Biochemist: The target is CXADR-like membrane protein isoform X4 from Lates, possibly a single domain: MRHFGRLIWIVIYGISTVSCQVKVEGFISDSVLLPCIYREGPLPDQFNVHWRDKDDKIVLDINNRVQDLTTQDQVFKGRVRSFPDEYKAGNFTVVLEQARQSDSGIYECHVPKVDFQRRVQLTVAGL

The starting nanobody, numbered sequentially along its chain, is: EVQLVESGGGLVQPGGSLRLSCAASGFTFRFYIMAWFRQAPGKEREFVAESITKSYIKYGASVVGRFTMSRDDSKNTVYLQMNSLRAEDTAVYYCAANDIDDISPGADYWGQGTLVTVSS

How does it sit?

Structural biologist: All structures and binding effects here are a model's predictions, not measurements. In CDR1, R30 forms a salt bridge with target E86, and F31 rests against target I37 and R39. In CDR2, I52 meets target L33, T53 meets target F83 and E86, and Y56 lies across target R81, F83 and V95. In CDR3, I100 covers target L33, I37 and T93, D99 pairs with target R39, and D101 pairs with target R39 and R118.

Biochemist: Is predicted binding gained or reduced with T53V?

Structural biologist: Gained. Valine swaps threonine's hydroxyl for a methyl and still touches target F83 and E86, plausibly suiting the aromatic ring better. The pose shifts, Y56 gains a hydrogen bond to target E97, and binder I103 reaches target L33. This variant becomes the reference, the best so far, on which further substitutions are made.

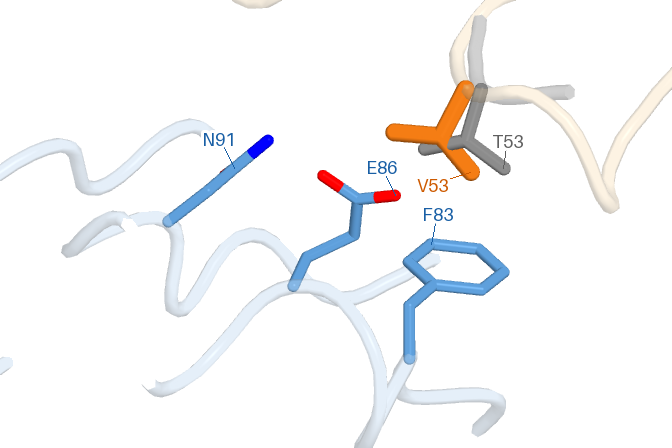
T53V beside target F83 and E86, with the old side chain gray, the new one orange and target residues blue. These views use one predicted model apiece and draw its polar contacts as dashes; the description keeps to bonds found in a majority of the models.

Biochemist: In what direction, if any, would V53I/Y56S move binding?

Structural biologist: Sharply downward, the prediction says, with no reliable pose. Serine cannot replace the ring lying on target R81, F83 and V95, while isoleucine adds bulk beside target F83. This variant alone cannot divide the blame.

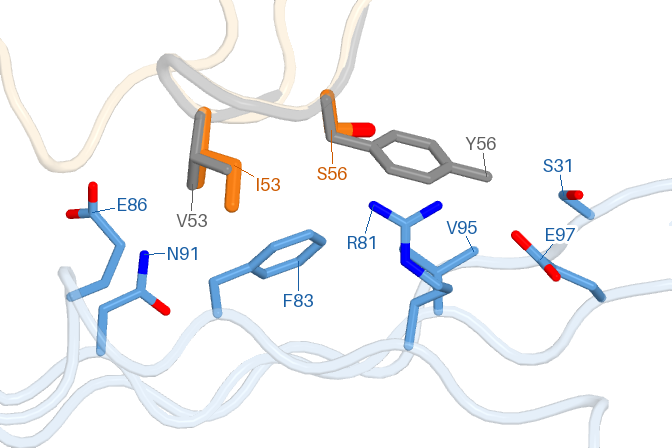
V53I/Y56S laid onto the earlier pose, near target R81, F83, V95 and E97.

Biochemist: Describe the modelled binding consequence of D101F.

Structural biologist: Decline, and a large one. The binder can no longer be placed with confidence. Phenylalanine cannot form aspartate's salt bridges to target R39 and R118, which suggests this basic patch needs an acid.

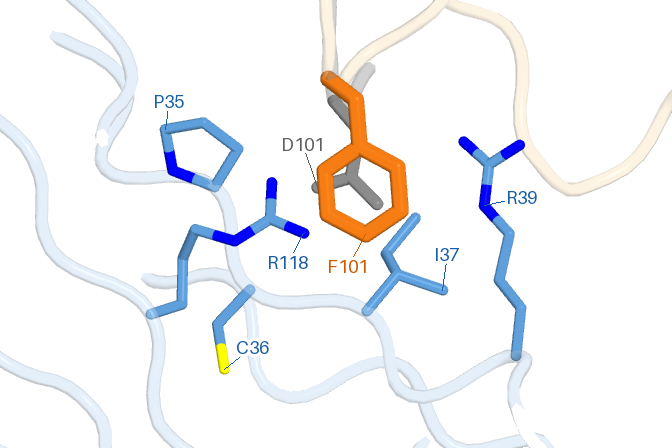
D101F with target I37, R39 and R118.

Biochemist: Is V53L/D99W expected to increase affinity?

Structural biologist: No, a large decrease is expected, and no dependable pose emerges. Tryptophan removes the charge paired with target R39, and leucine lengthens the side chain facing target F83 and E86. Either could be responsible.

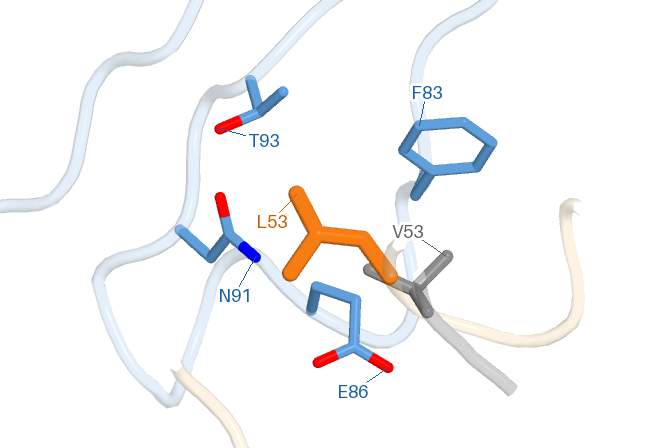
V53L laid onto the earlier pose, near target F83 and E86.

Biochemist: Is binding gained or reduced with V53Y?

Structural biologist: Greatly reduced in the prediction, with the docking left uncertain. A phenol ring is probably too big for the space valine fills against target F83 and E86.

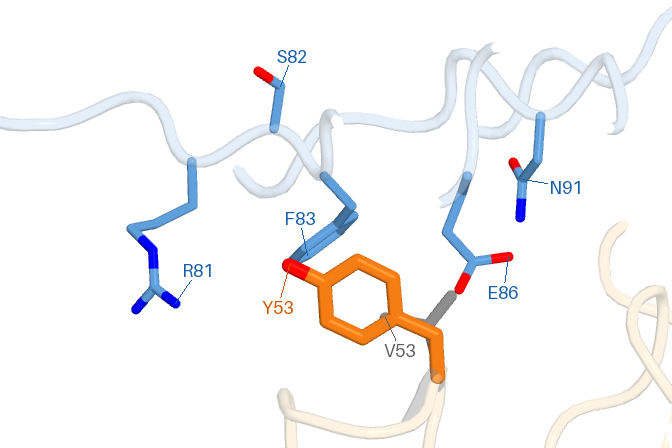
V53Y laid onto the earlier pose, near target R81, F83 and E86.

Biochemist: Which way, if any, would I100T move computed binding?

Structural biologist: Far downward, and the complex has no trustworthy arrangement. Isoleucine covers a mostly hydrophobic patch at target L33, I37 and T93. Smaller, polar threonine presumably covers it poorly.

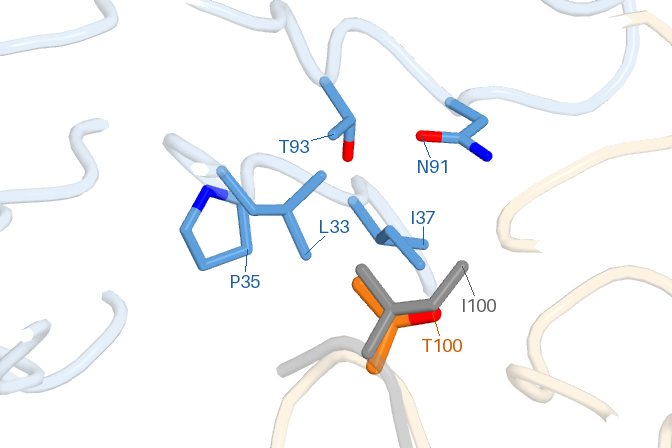
I100T laid onto the earlier pose, near target L33, I37 and T93.

Biochemist: What is predicted for V53I alone?

Structural biologist: Decline, a steep one, again without a reliable pose. Isoleucine keeps valine's branching and adds just one carbon, so the fit against target F83 and E86 seems very tight. This substitution could account for the V53I/Y56S result, leaving the cost of Y56S unknown.

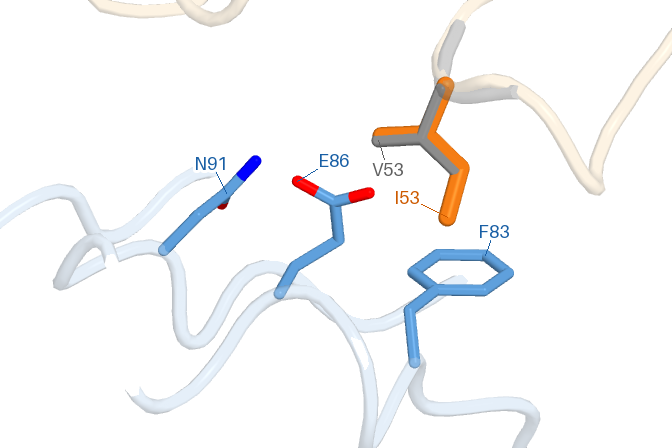
V53I laid onto the earlier pose, near target F83, E86 and N91.

Biochemist: Is D101E expected to increase affinity?

Structural biologist: Yes, an increase is expected. Glutamate retains the salt bridges to target R39 and R118 and the contact with target I37. In a shifted pose, it also touches target P35 and C36 and hydrogen-bonds to the backbone of target I37. The same charge with longer reach apparently fits better. D101E joins T53V in the reference.

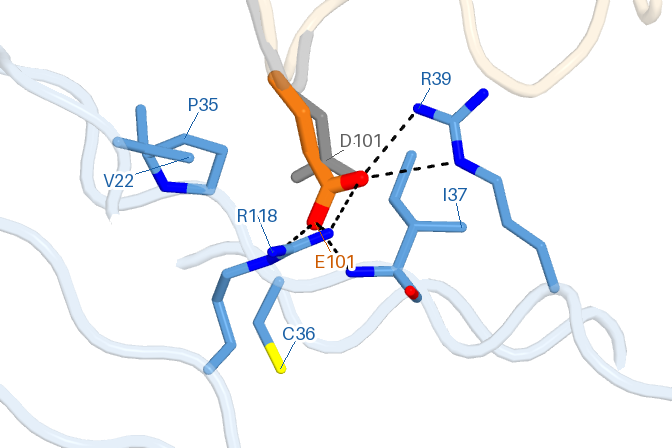
D101E, with the old binder laid onto the new pose, near target I37, R39 and R118.

Biochemist: Is modelled binding gained or reduced with I103S?

Structural biologist: Gained. Isoleucine only grazes target L33, whereas serine hydrogen-bonds to the backbone of target K23. The pose shifts and E101 leaves target C36, but a defined polar contact seems worth more than a marginal hydrophobic one. The reference takes on I103S.

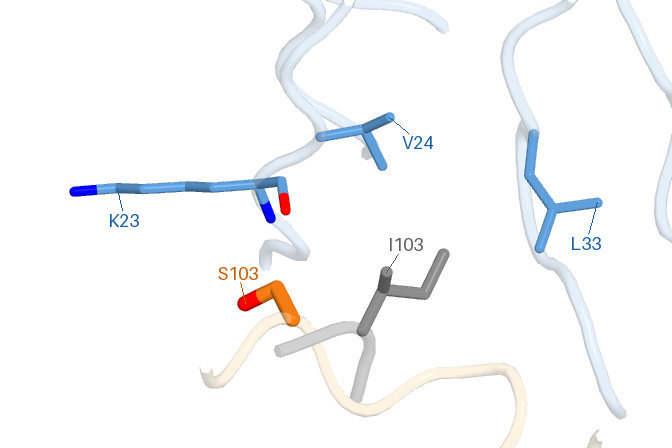
I103S with target K23, V24 and L33.

Biochemist: In what direction, if any, would N98R/I100M move binding?

Structural biologist: Upward, by prediction. Neither residue at binder position 98 holds a lasting target contact. Methionine covers target L33, I37 and T93 as isoleucine does, and its flexibility may let neighbours settle. E101 gains packing against target V22 and R118, and Y56's hydrogen bond to target E97 shows up again, while R30 loses contact with target A89. Neither substitution can be credited alone, and both enter the reference.

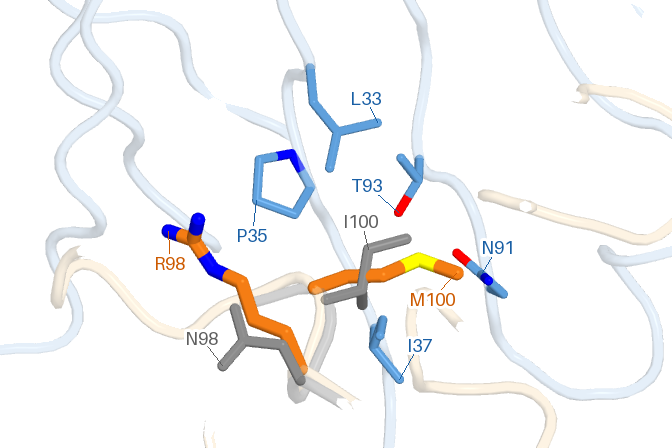
N98R/I100M with target L33, I37 and T93.

Biochemist: A verdict on the computed effect of V53L on this reference?

Structural biologist: Decline, by a wide margin. Leucine still touches target F83 and E86, but the pose shifts, and E101 and S103 lose their packing against target V22 and K23, respectively. Extra bulk in CDR2 may displace the binder enough to loosen CDR3.

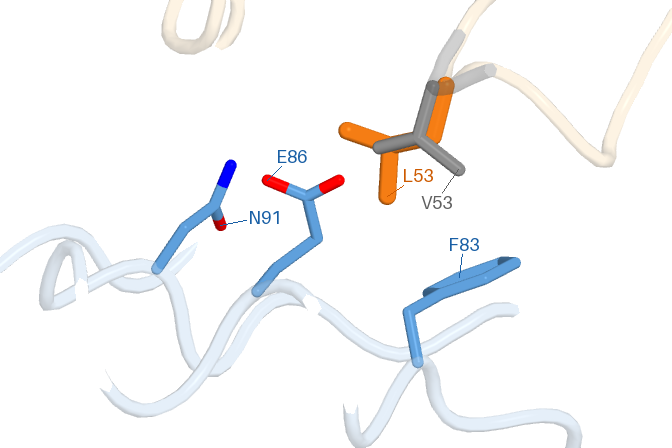
V53L with target F83, E86 and N91.

Biochemist: Is I52L/M100I expected to increase affinity?

Structural biologist: No, essentially no change is expected. L52 keeps target L33 and adds target F83. I100 keeps target I37 and T93 but trades target L33 for P35, and Y56 loses its hydrogen bond to target E97. Gains and losses may cancel, and the reference stands.

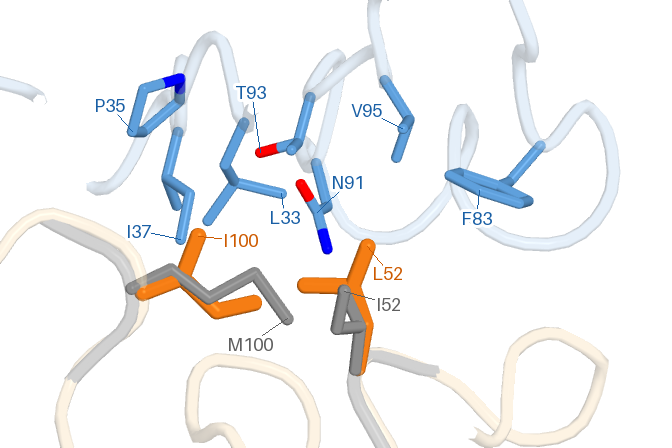
I52L/M100I, with the old binder laid onto the new pose, near target L33, P35, I37 and F83.

Biochemist: Is predicted binding gained or reduced with I52W/Y56R?

Structural biologist: Much reduced. Tryptophan spreads over target S31, V32, L33 and V95, and new contacts include a salt bridge from binder K58 to target D30. But arginine offers only a hydrogen bond to target S31, replacing tyrosine's contacts with target R81, F83, V95 and E97, and M100 loses target T93. The new contacts apparently fail to compensate, though neither substitution is isolated.

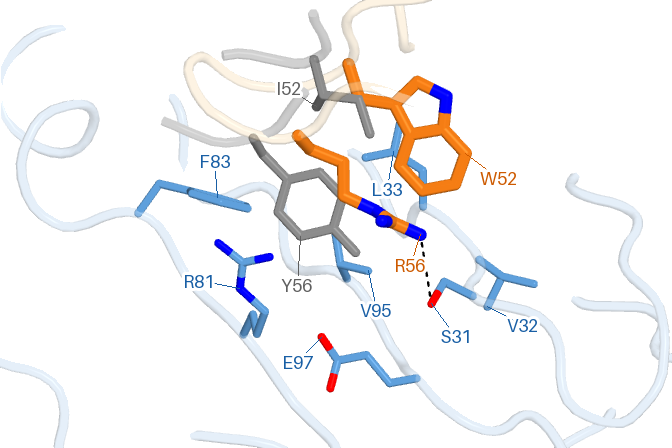
I52W/Y56R with target S31, L33, R81, F83 and V95.

Biochemist: Which way, if any, would D108K move binding?

Structural biologist: Predicted binding stays about where it is. Neither aspartate nor lysine at this CDR3 position consistently touches the target, probably explaining why charge reversal is tolerated. The reference keeps D108.

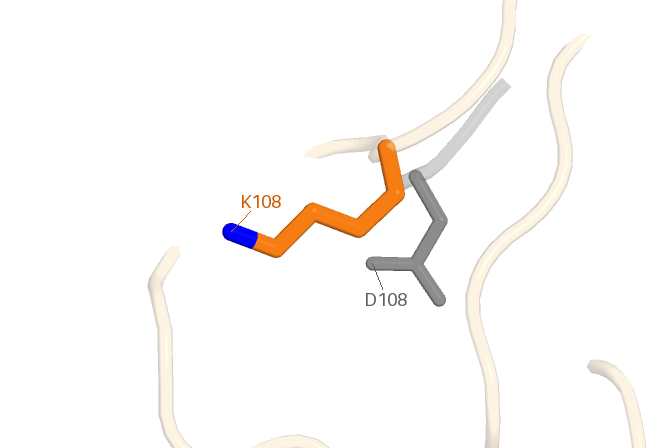
D108K, with no target residue close enough to draw.

Biochemist: Describe the modelled consequence of M100I/A107Q.

Structural biologist: Decline. Isoleucine still covers target L33, I37 and T93, and binder position 107 has no stable target contact either way. However, E101 loses packing against target V22 and R118, as does S103 against target K23. CDR3 may be subtly rearranged, but the contacts do not reveal which substitution is responsible. Neither is kept.

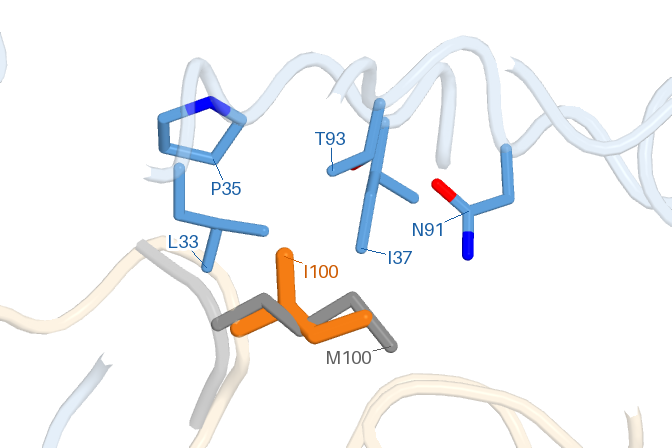
M100I, with the old binder laid onto the new pose, near target L33, I37 and T93.

Biochemist: Which design is best overall?

Structural biologist: The T53V/N98R/I100M/D101E/I103S variant, which has a confidently modelled interface and is predicted to bind far better than the start: EVQLVESGGGLVQPGGSLRLSCAASGFTFRFYIMAWFRQAPGKEREFVAESIVKSYIKYGASVVGRFTMSRDDSKNTVYLQMNSLRAEDTAVYYCAARDMEDSSPGADYWGQGTLVTVSS

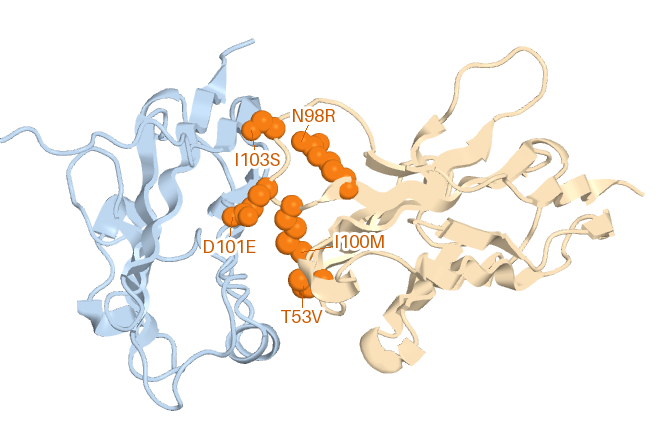
The final complex, with the target pale blue, the binder pale orange and side chains that differ from the start as orange spheres.

Biochemist: What does this target want from a binder?

Structural biologist: The predictions favor closely fitted hydrophobic side chains flanked by polar partners. In CDR2, that means valine at 53 against target F83 and an aliphatic residue at 52 on target L33. In CDR3, it means methionine or isoleucine at 100 over target I37 and T93, glutamate at 101 for target R39 and R118, and serine at 103 for the backbone of target K23. Binder R30, F31, Y56 and D99 also carry the interface, though none is substituted alone.

The predictions disfavor anything larger than valine at 53, threonine at 100, and an aromatic ring replacing the acid at 101. Variants lacking Y56 or D99 also fare badly, always alongside another substitution, so keeping both is the cautious choice.